Target: a GNAT family acetyltransferase from Bacillota.

Target sequence: MTHCAIQTLTEAHLPAVLDIYNYYIQHTTATFHERPHTMEEMRQLVLFDNPRYQACVFTGPDGLVCGYFILTQYKKREAYDRTAEATVYLKPDHLGKGLGTLALSHLEKLAKERGIAVLMGVICAENQASVNLFAKNGYENCGHLRQVGIKFGRILDIVLYQKILTST

Starting nanobody, numbered sequentially along the chain: QVQLVESGGGLVQAGGSLRLSCAASGSISKNYIMGWYRQAPGKQRELVATINSRGIAYYADSVKGRFTISRDNAKNTVYLQMNSLKPEDTAVYYCRHSSSAFIEGDGYWGQGTQVTVSS

The predicted pose of the binder on its target:
Amino acid sequence: MTHCAIQTLTEAHLPAVLDIYNYYIQHTTATFHERPHTMEEMRQLVLFDNPRYQACVFTGPDGLVCGYFILTQYKKREAYDRTAEATVYLKPDHLGKGLGTLALSHLEKLAKERGIAVLMGVICAENQASVNLFAKNGYENCGHLRQVGIKFGRILDIVLYQKILTST
Amino acid sequence: QVQLVESGGGLVQAGGSLRLSCAASGSISKNYIMGWYRQAPGKQRELVATINSRGIAYYADSVKGRFTISRDNAKNTVYLQMNSLKPEDTAVYYCRHSSSAFIEGDGYWGQGTQVTVSS
Repeated sequence: MTHCAIQTLTEAHLPAVLDIYNYYIQHTTATFHERPHTMEEMRQLVLFDNPRYQACVFTGPDGLVCGYFILTQYKKREAYDRTAEATVYLKPDHLGKGLGTLALSHLEKLAKERGIAVLMGVICAENQASVNLFAKNGYENCGHLRQVGIKFGRILDIVLYQKILTST
Repeated sequence: QVQLVESGGGLVQAGGSLRLSCAASGSISKNYIMGWYRQAPGKQRELVATINSRGIAYYADSVKGRFTISRDNAKNTVYLQMNSLKPEDTAVYYCRHSSSAFIEGDGYWGQGTQVTVSS
């Protein structure tokens, strides 16, 4: 497998995490943000006061960040608190090396520890690599939102994938 | 269909420079990513650099600061300027065209050009 370790995301990781997210903002439809984020905006997305949620990084043997992944709030109303969103972003030169599967496996562990029973993947429909990653890790398509976004002058769909973590 | 022709490879001493070119022809989408990959014997092909249709570049950590990718839209050509070359840069370098916003999508490959860096 890879030579990457998993660590909790900290302030020291923010510059590298920001660079990864801004790549996806500027190059892809993996996120529907259009302008590069500032450091302060990134901090608010990946550092949490609420212990229900957590972000992690992959680090290589040289200490460089290879990617990050997040367990975040699905929706604000507290009845949703049994559900969280799972998100993974990898540096492009670290794609295709099994890191996505390791990230999703780790997020399931974190979710179970925190009493979260459902994980959601919210994916731009054209992002076939991400769709395949979630599907092969036991997420099932549970929705298709047609024409809900626009980026780079193209109308975009969202697909929803879910994984129910408890045997209930 | 897109056809890609690489050129500019060769033998160079460590610390030297080479410039690779990739000329694209055929049915080229305006929303595309061009990139350079490399493969050393017995190793997996790895990403080196990409440039999208808006001119925004990405570099692998192993080459950042030493390599520069650029494009000439009038010639449908992408260049890779390789400076401060090291023996570990020795590989066959492949040009790739992707017609999507994701480098993992469907795409076309060139035939490859050999770069050899002697110590």

All structures and binding outcomes here were computed, and none was tested by experiment.

## Round 1

Ala57→Tyr + Ala101→Gln enlarged two small binder residues. Ala57 in CDR2 had grazed the target's His27, and Ala101 in CDR3 had packed against its Thr28. With both mutations in the binder, predicted affinity fell. The variant could not be placed reliably, perhaps because one or both sites lacked room. The starting design remained the parent sequence.

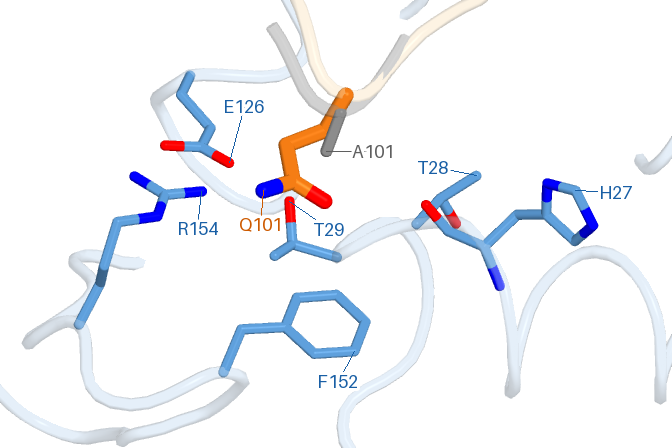
Ala101→Gln near the target's His27, Thr28 and Thr29, with the old side chain gray, the new one orange and target residues blue. These views use one predicted model apiece and draw its polar contacts as dashes; the description keeps to bonds found in a majority of the models.

## Round 2

Ile56→Thr + Ser99→Arg changed CDR2, where Ile56 had rested on the target's helical Gln26 and His27, and CDR3, where Ser99 had no lasting contact. The pair outperformed the parent sequence in the prediction and was carried forward.

Thr56 hydrogen-bonded to Gln26, while Arg99 packed against the target's Arg154 despite their like charges. The binder's Ile33 and Ala101 also gained contacts with His27, although its Arg54 and Ile103 lost packing. A hydroxyl plausibly suited the glutamine better than a purely hydrocarbon side chain, but neither mutation was tested alone.

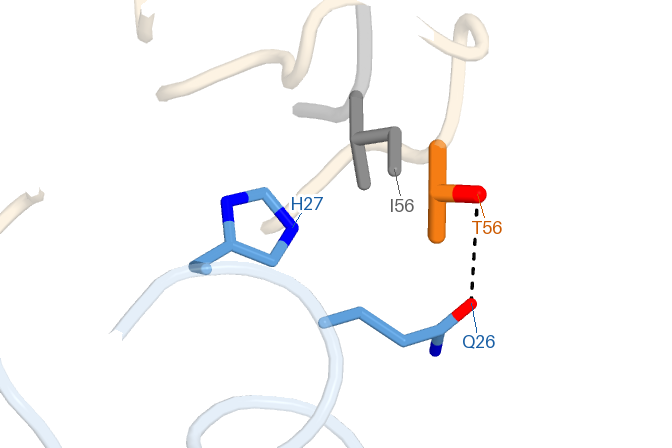
Ile56→Thr beside the target's Gln26 and His27.

## Round 3

Ile51→Leu + Tyr58→Pro altered two CDR2 residues. Ile51 had only brushed the target's His27, whereas Tyr58 had packed on its Tyr23 and Pro92 and hydrogen-bonded to Asp93. Modelled binding was greatly weakened, and the pair was dropped. No credible complex emerged. Proline lacks tyrosine's aromatic ring and hydroxyl and restricts the backbone, making it the likelier cause.

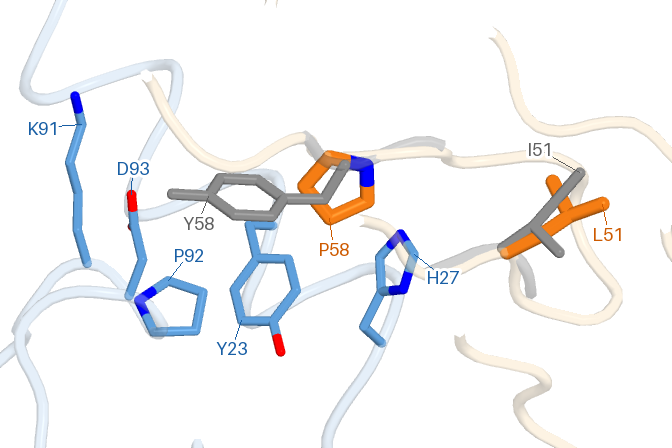
Tyr58→Pro + Ile51→Leu laid onto the earlier pose, with the target's Tyr23, His27, Pro92 and Asp93.

## Round 4

Asn31→Gln + Ile103→Leu lengthened a CDR1 residue lying against the target's Phe152 and reshaped a CDR3 residue with no persistent contact. The variant was predicted to bind about as well as the parent sequence, which was retained. Gln31 kept the packing and hydrogen-bonded to the backbone of the target's Gly153, while Leu103 stayed unengaged. The added bond brought no evident benefit.

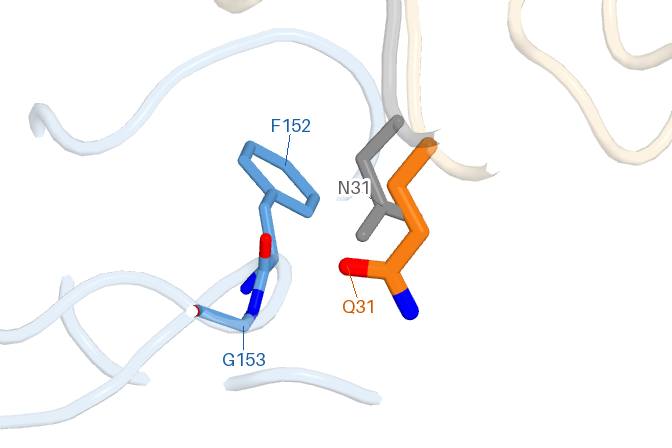
Asn31→Gln next to the target's Phe152 and Gly153.

## Round 5

Ile33→Val + Ile103→Leu trimmed the CDR1 side chain packed on the target's His27 and repeated the swap at the unengaged CDR3 position. Given these mutations, the model expected essentially unaltered binding, so the parent sequence stood. Val33 still reached His27, suggesting that isoleucine's extra carbon was dispensable, and Leu103 again found no partner.

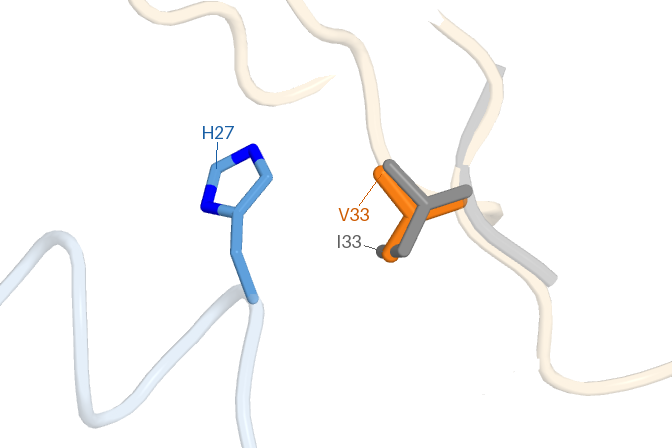
Ile33→Val at the target's His27.

## Round 6

Ile33→Val + Tyr58→Asp combined the same trim beside the target's His27 with replacement of the tyrosine that touched its Tyr23, Pro92 and Asp93. For predicted binding, this was very harmful, and it was not kept. The binder had no dependable pose. Since Val33 had just been tolerated, Asp58 was the probable cause: it removed the ring and would bring a negative charge toward Asp93.

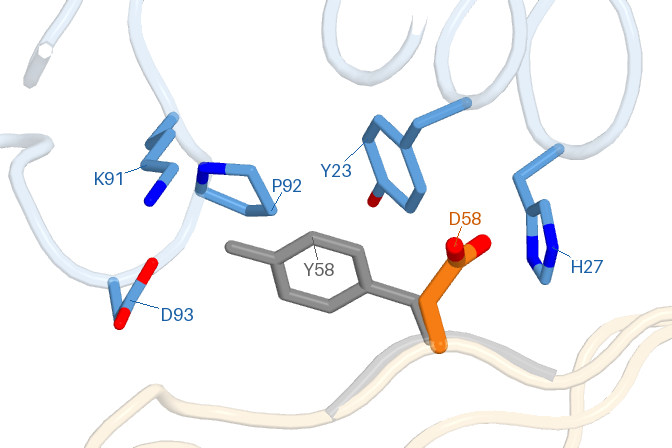
Tyr58→Asp superimposed on the earlier pose, near the target's Tyr23, Pro92 and Asp93.

## Round 7

Ala101→Gln + Phe102→Trp added bulk to CDR3. Ala101 had packed on the target's His27 and shared a backbone hydrogen bond with it, while Phe102 had contacted target residues Thr28, Thr29, Ala30, Glu126 and Asn127. When both went into the binder, computed affinity dropped sharply, and the parent sequence stayed. As with Gln101 in round 1, the binding geometry was uncertain. Crowding was a reasonable guess, though neither mutation was isolated.

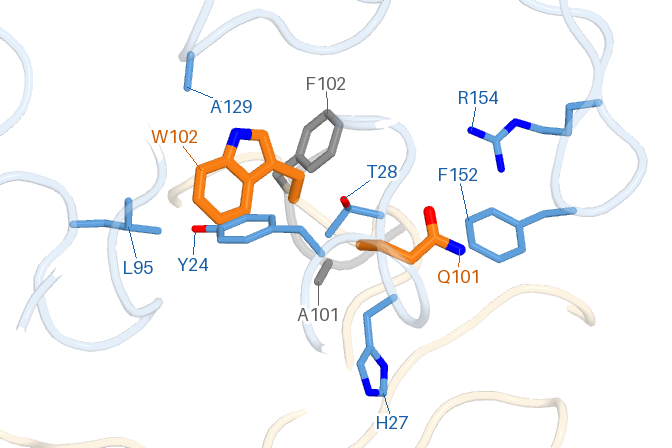
Phe102→Trp + Ala101→Gln among the target's Tyr24, His27, Thr28, Leu95 and Ala129.

## Round 8

Ser100→Pro + Ala101→Ser changed adjacent CDR3 residues. Ser100 had skimmed the target's His27, Thr28, Thr29, Glu126 and Arg154, and Ala101 had been packed and backbone-bonded to His27. The modelled variant surpassed the parent sequence and replaced it.

Pro100 packed on the target's Phe152, while Ser101 gave up His27 and lay loosely near Glu126 and Arg154. The binder's Thr56 regained packing on His27 and its Phe102 gained a backbone hydrogen bond to Glu126, although Arg99 stopped packing on Arg154. Proline may have stiffened the loop while offering a nonpolar ring to Phe152, but its share could not be separated from serine's.

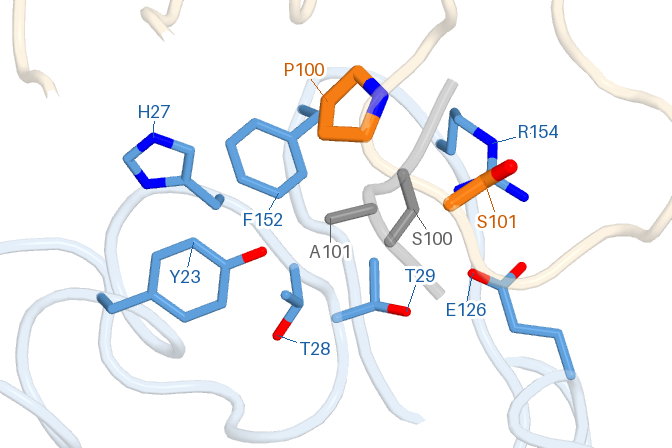
Ser100→Pro + Ala101→Ser with the target's His27, Glu126, Phe152 and Arg154.

## Round 9

Asn31→Gln + Ile33→Val + Ile103→Leu revisited three mutations on the new parent sequence. Asn31 now both packed on the target's Phe152 and hydrogen-bonded to its backbone, Ile33 lay on His27, and Ile103 grazed Glu126 and Arg154. The prediction was for weaker binding, and the set was discarded.

Gln31 kept the packing but lost the hydrogen bond. Val33 held His27, Leu103 packed on Glu126, and the binder's Thr50 gained a hydrogen bond to His27. Glutamine, tolerated in round 4, may have been too long for the bond that asparagine now made.

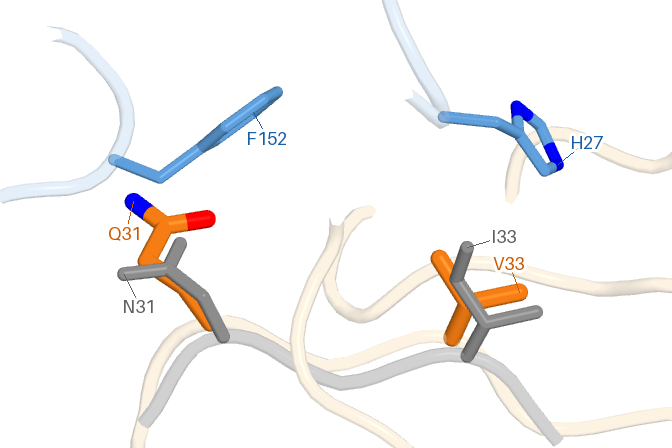
Asn31→Gln + Ile33→Val against the target's Phe152 and His27.

## Round 10

Tyr58→Leu + Pro100→Lys replaced the binder's contact with the target's Tyr23, Pro92 and Asp93, along with the proline resting on its Phe152. Versus the parent sequence, the variant was expected to bind far worse, and it was set aside. It did not settle into a trustworthy pose. Leucine offered neither an aromatic face nor a hydrogen bond, and lysine would loosen CDR3 and add positive charge near the target's Arg154. Either could have been responsible.

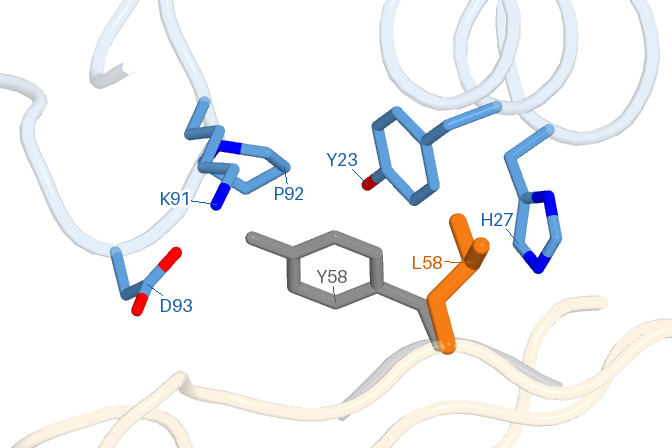
Tyr58→Leu overlaid on the earlier pose, facing the target's Tyr23, Pro92 and Asp93.

## Round 11

Asn31→Phe + Arg99→Leu put hydrophobic residues in place of the asparagine bonded to the target's Phe152 backbone and the arginine near its Arg154. From these mutations the model expected diminished binding, leaving the parent sequence in place. Phe31 packed on Phe152 without the hydrogen bond, and Leu99 made no stable contact. Removing the like-charge pairing apparently did not make up for what was lost.

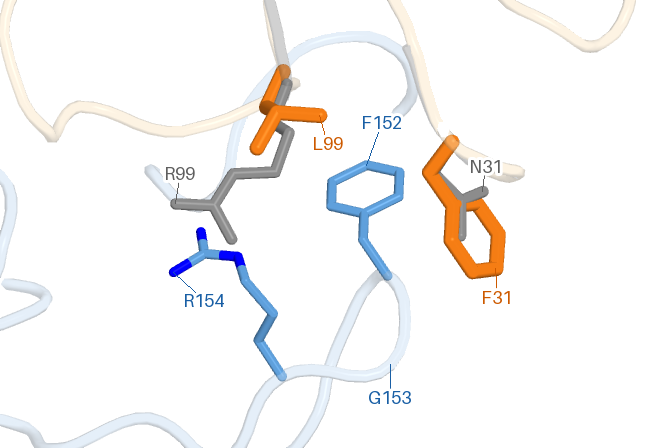
Asn31→Phe + Arg99→Leu by the target's Phe152, Gly153 and Arg154.

## Round 12

Ile33→Thr + Glu104→Asn made the CDR1 contact with the target's His27 polar and neutralized a CDR3 residue that had no regular partner. The pair was strongly detrimental to modelled binding and was rejected.

Neither new residue held a contact. The binder's Thr56 lost its packing and backbone bond to His27, and Tyr58 lost packing on Asp93, while Leu47 and Arg99 gained packing on the target's Pro92 and Arg154. Threonine is about the size of valine, which kept the His27 contact, so polarity at position 33 may have been the problem. An effect of Asn104 could not be excluded.

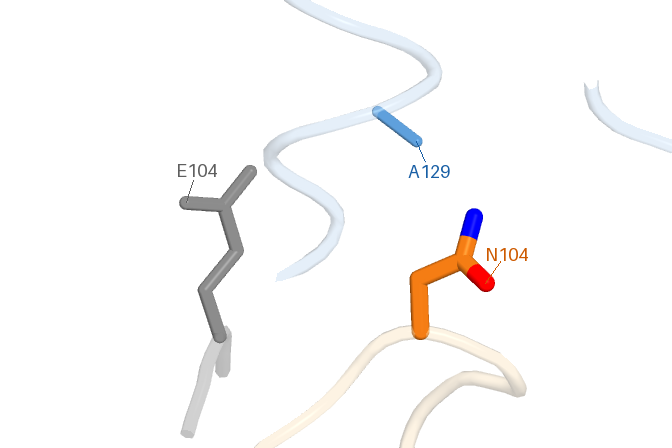
Glu104→Asn near the target's Ala129, with the old binder laid onto the new pose.

## Round 13

Ile33→Val + Ala57→Pro + Ile103→Leu touched all three CDRs. Ile33 had packed on the target's His27, Ala57 had no sustained contact, and Ile103 had brushed Glu126 and Arg154. With the three in place, predicted affinity declined, and the parent sequence was kept. Val33 stayed on His27, Pro57 found no partner, and Leu103 grazed Glu126. These contacts did not explain the decline, though proline might have strained the backbone between the binder's Thr56 and Tyr58.

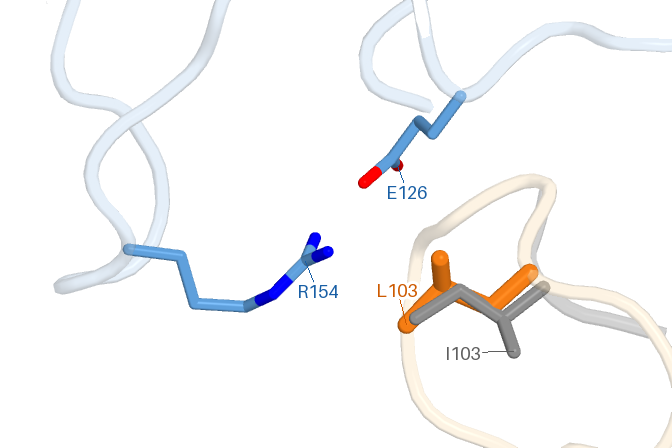
Ile103→Leu near the target's Glu126 and Arg154.

## Round 14

Asn31→Tyr + Pro100→Tyr placed large rings at two binder positions that had packed on the target's Phe152, with Asn31 also bonding to its backbone. The variant fell far short of the parent sequence in the prediction and was abandoned. Its placement was unresolved. Two tyrosines may have overfilled the space around Phe152, besides removing asparagine's amide and proline's rigidity.

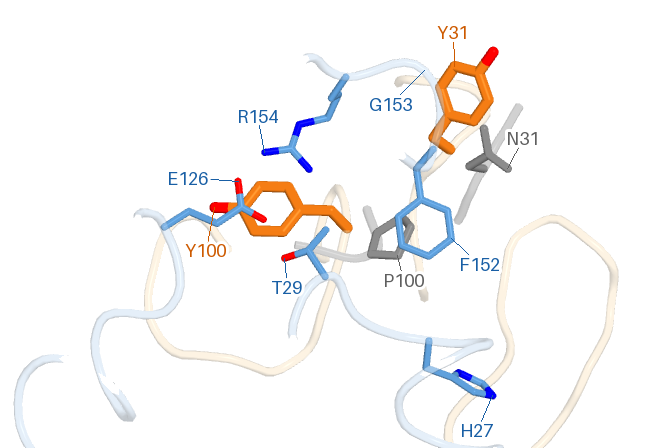
Pro100→Tyr + Asn31→Tyr around the target's Thr29, Phe152, Gly153 and Arg154.

## Round 15

Ile103→Met + Glu104→Ala changed a CDR3 residue in slight contact with the target's Glu126 and Arg154, and its unengaged neighbor. Computed binding was weakened, so neither was adopted. Met103 packed on Glu126 and Ala104 remained free, but the binder's Asn31 lost its packing on Phe152 and Thr56 its backbone bond to His27. Together with round 12, this hinted that Glu104 supported the pose indirectly.

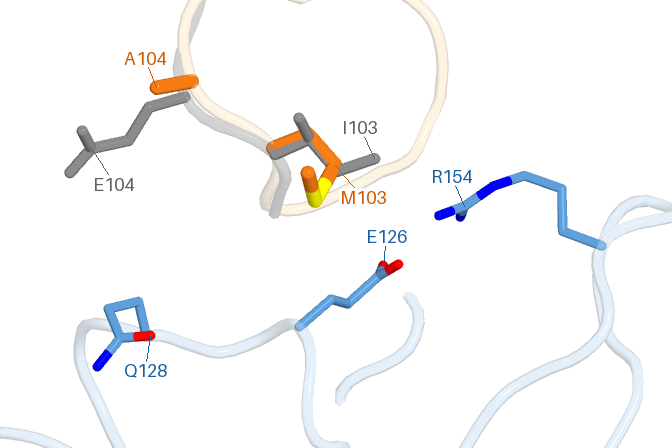
Ile103→Met + Glu104→Ala alongside the target's Glu126, Gln128 and Arg154.

## Round 16

Asn31→Ile + Ile33→Tyr altered the CDR1 residues that had met the target's Phe152 and His27, respectively. Compared with the parent sequence, the variant was predicted to bind much more poorly and was not taken forward. No convincing arrangement was found. Isoleucine could not supply asparagine's side-chain hydrogen bond, and tyrosine was possibly too large beside His27.

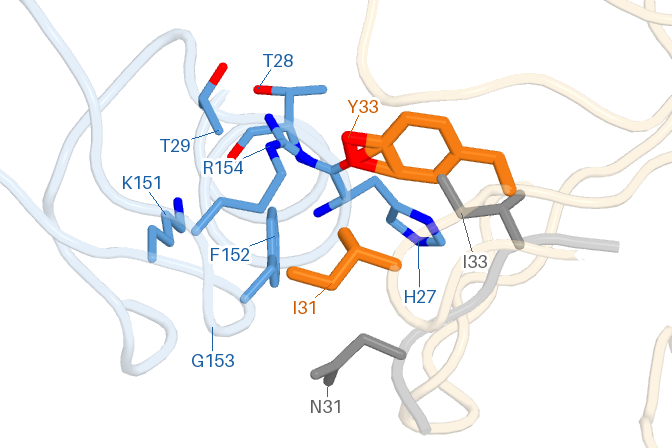
Ile33→Tyr + Asn31→Ile near the target's His27, Thr28 and Phe152.

## Round 17

Ile33→Val + Phe102→Gly + Ile103→Leu included removal of a CDR3 ring that had packed on the target's Thr28, Thr29, Ala30, Glu126 and Asn127. Ile33 had rested on His27, and Ile103 had skimmed Glu126 and Arg154. Given this set, the model expected improved binding, and it became the parent sequence.

Gly102 made only glancing contact with His27 and Thr28, Val33 stayed on His27, and Leu103 packed on Asn127. The binder's Thr50 gained a hydrogen bond to His27, and Arg99 packed on Arg154 again. The valine and leucine had brought no gain in rounds 5, 9 or 13, which pointed toward glycine, although it was never tried alone. Less bulk and a more flexible backbone may have let CDR3 settle more closely.

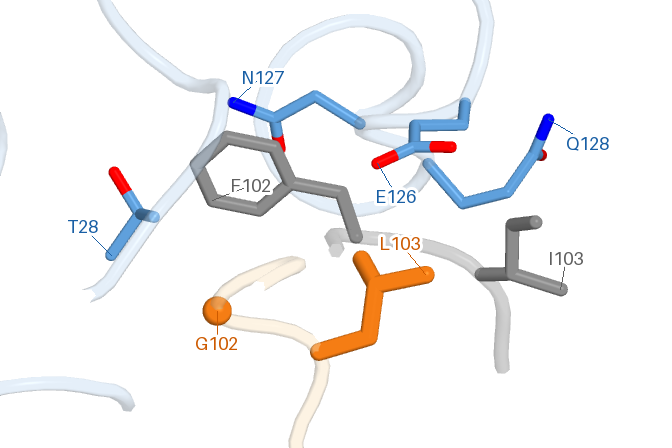
Phe102→Gly + Ile103→Leu by the target's Thr28, Glu126 and Asn127, with the old binder laid onto the new pose.

## The resulting design

The best design came from round 17 and carried Ile33→Val + Ile56→Thr + Ser99→Arg + Ser100→Pro + Ala101→Ser + Phe102→Gly + Ile103→Leu. Its interface was modelled with confidence, and its predicted binding was far better than that of the starting nanobody.

Final sequence: QVQLVESGGGLVQAGGSLRLSCAASGSISKNYVMGWYRQAPGKQRELVATINSRGTAYYADSVKGRFTISRDNAKNTVYLQMNSLKPEDTAVYYCRHSRPSGLEGDGYWGQGTQVTVSS

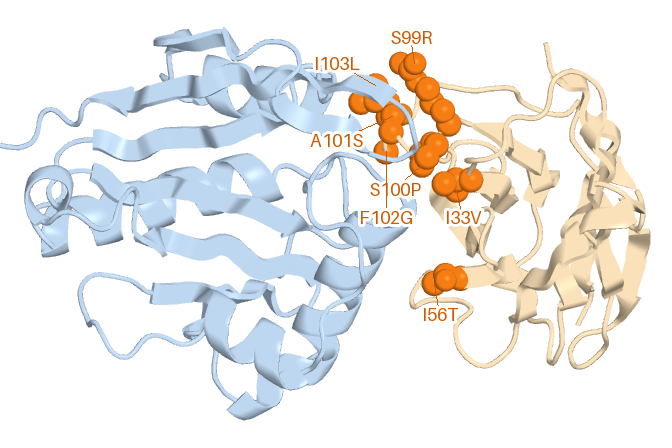
The final complex, with the target pale blue, the binder pale orange and side chains that differ from the start as orange spheres.

## What the predictions favored

At the target's Gln26 and His27, the predictions favored a compact aliphatic residue at binder position 33 (valine or isoleucine), accompanied by small hydrogen-bonding residues: Thr50, Asn52 and Thr56. The target's Tyr23, Pro92 and Asp93 suited Tyr58, which supplied both a ring and a hydrogen bond. Every variant lacking it fared far worse, though each carried a second mutation. Nearby, the unmutated framework residue Asp61 formed a salt bridge with the target's Lys91 and a hydrogen bond with His94.

Around the target's Phe152, the preferred binder residues were a short amide, Asn31, and a rigid Pro100, which also made a backbone hydrogen bond with the target's Thr29. Arg99 was accommodated against the target's Arg154 despite its charge. The favored CDR3 continued with small residues at 101 and 102, then Leu103 against the target's Asn127, and retained Glu104.

The predictions argued against sets that added bulk at binder positions 31 or 100–102, made position 33 polar or aromatic, put tyrosine or proline at 57, or replaced Tyr58 or Glu104.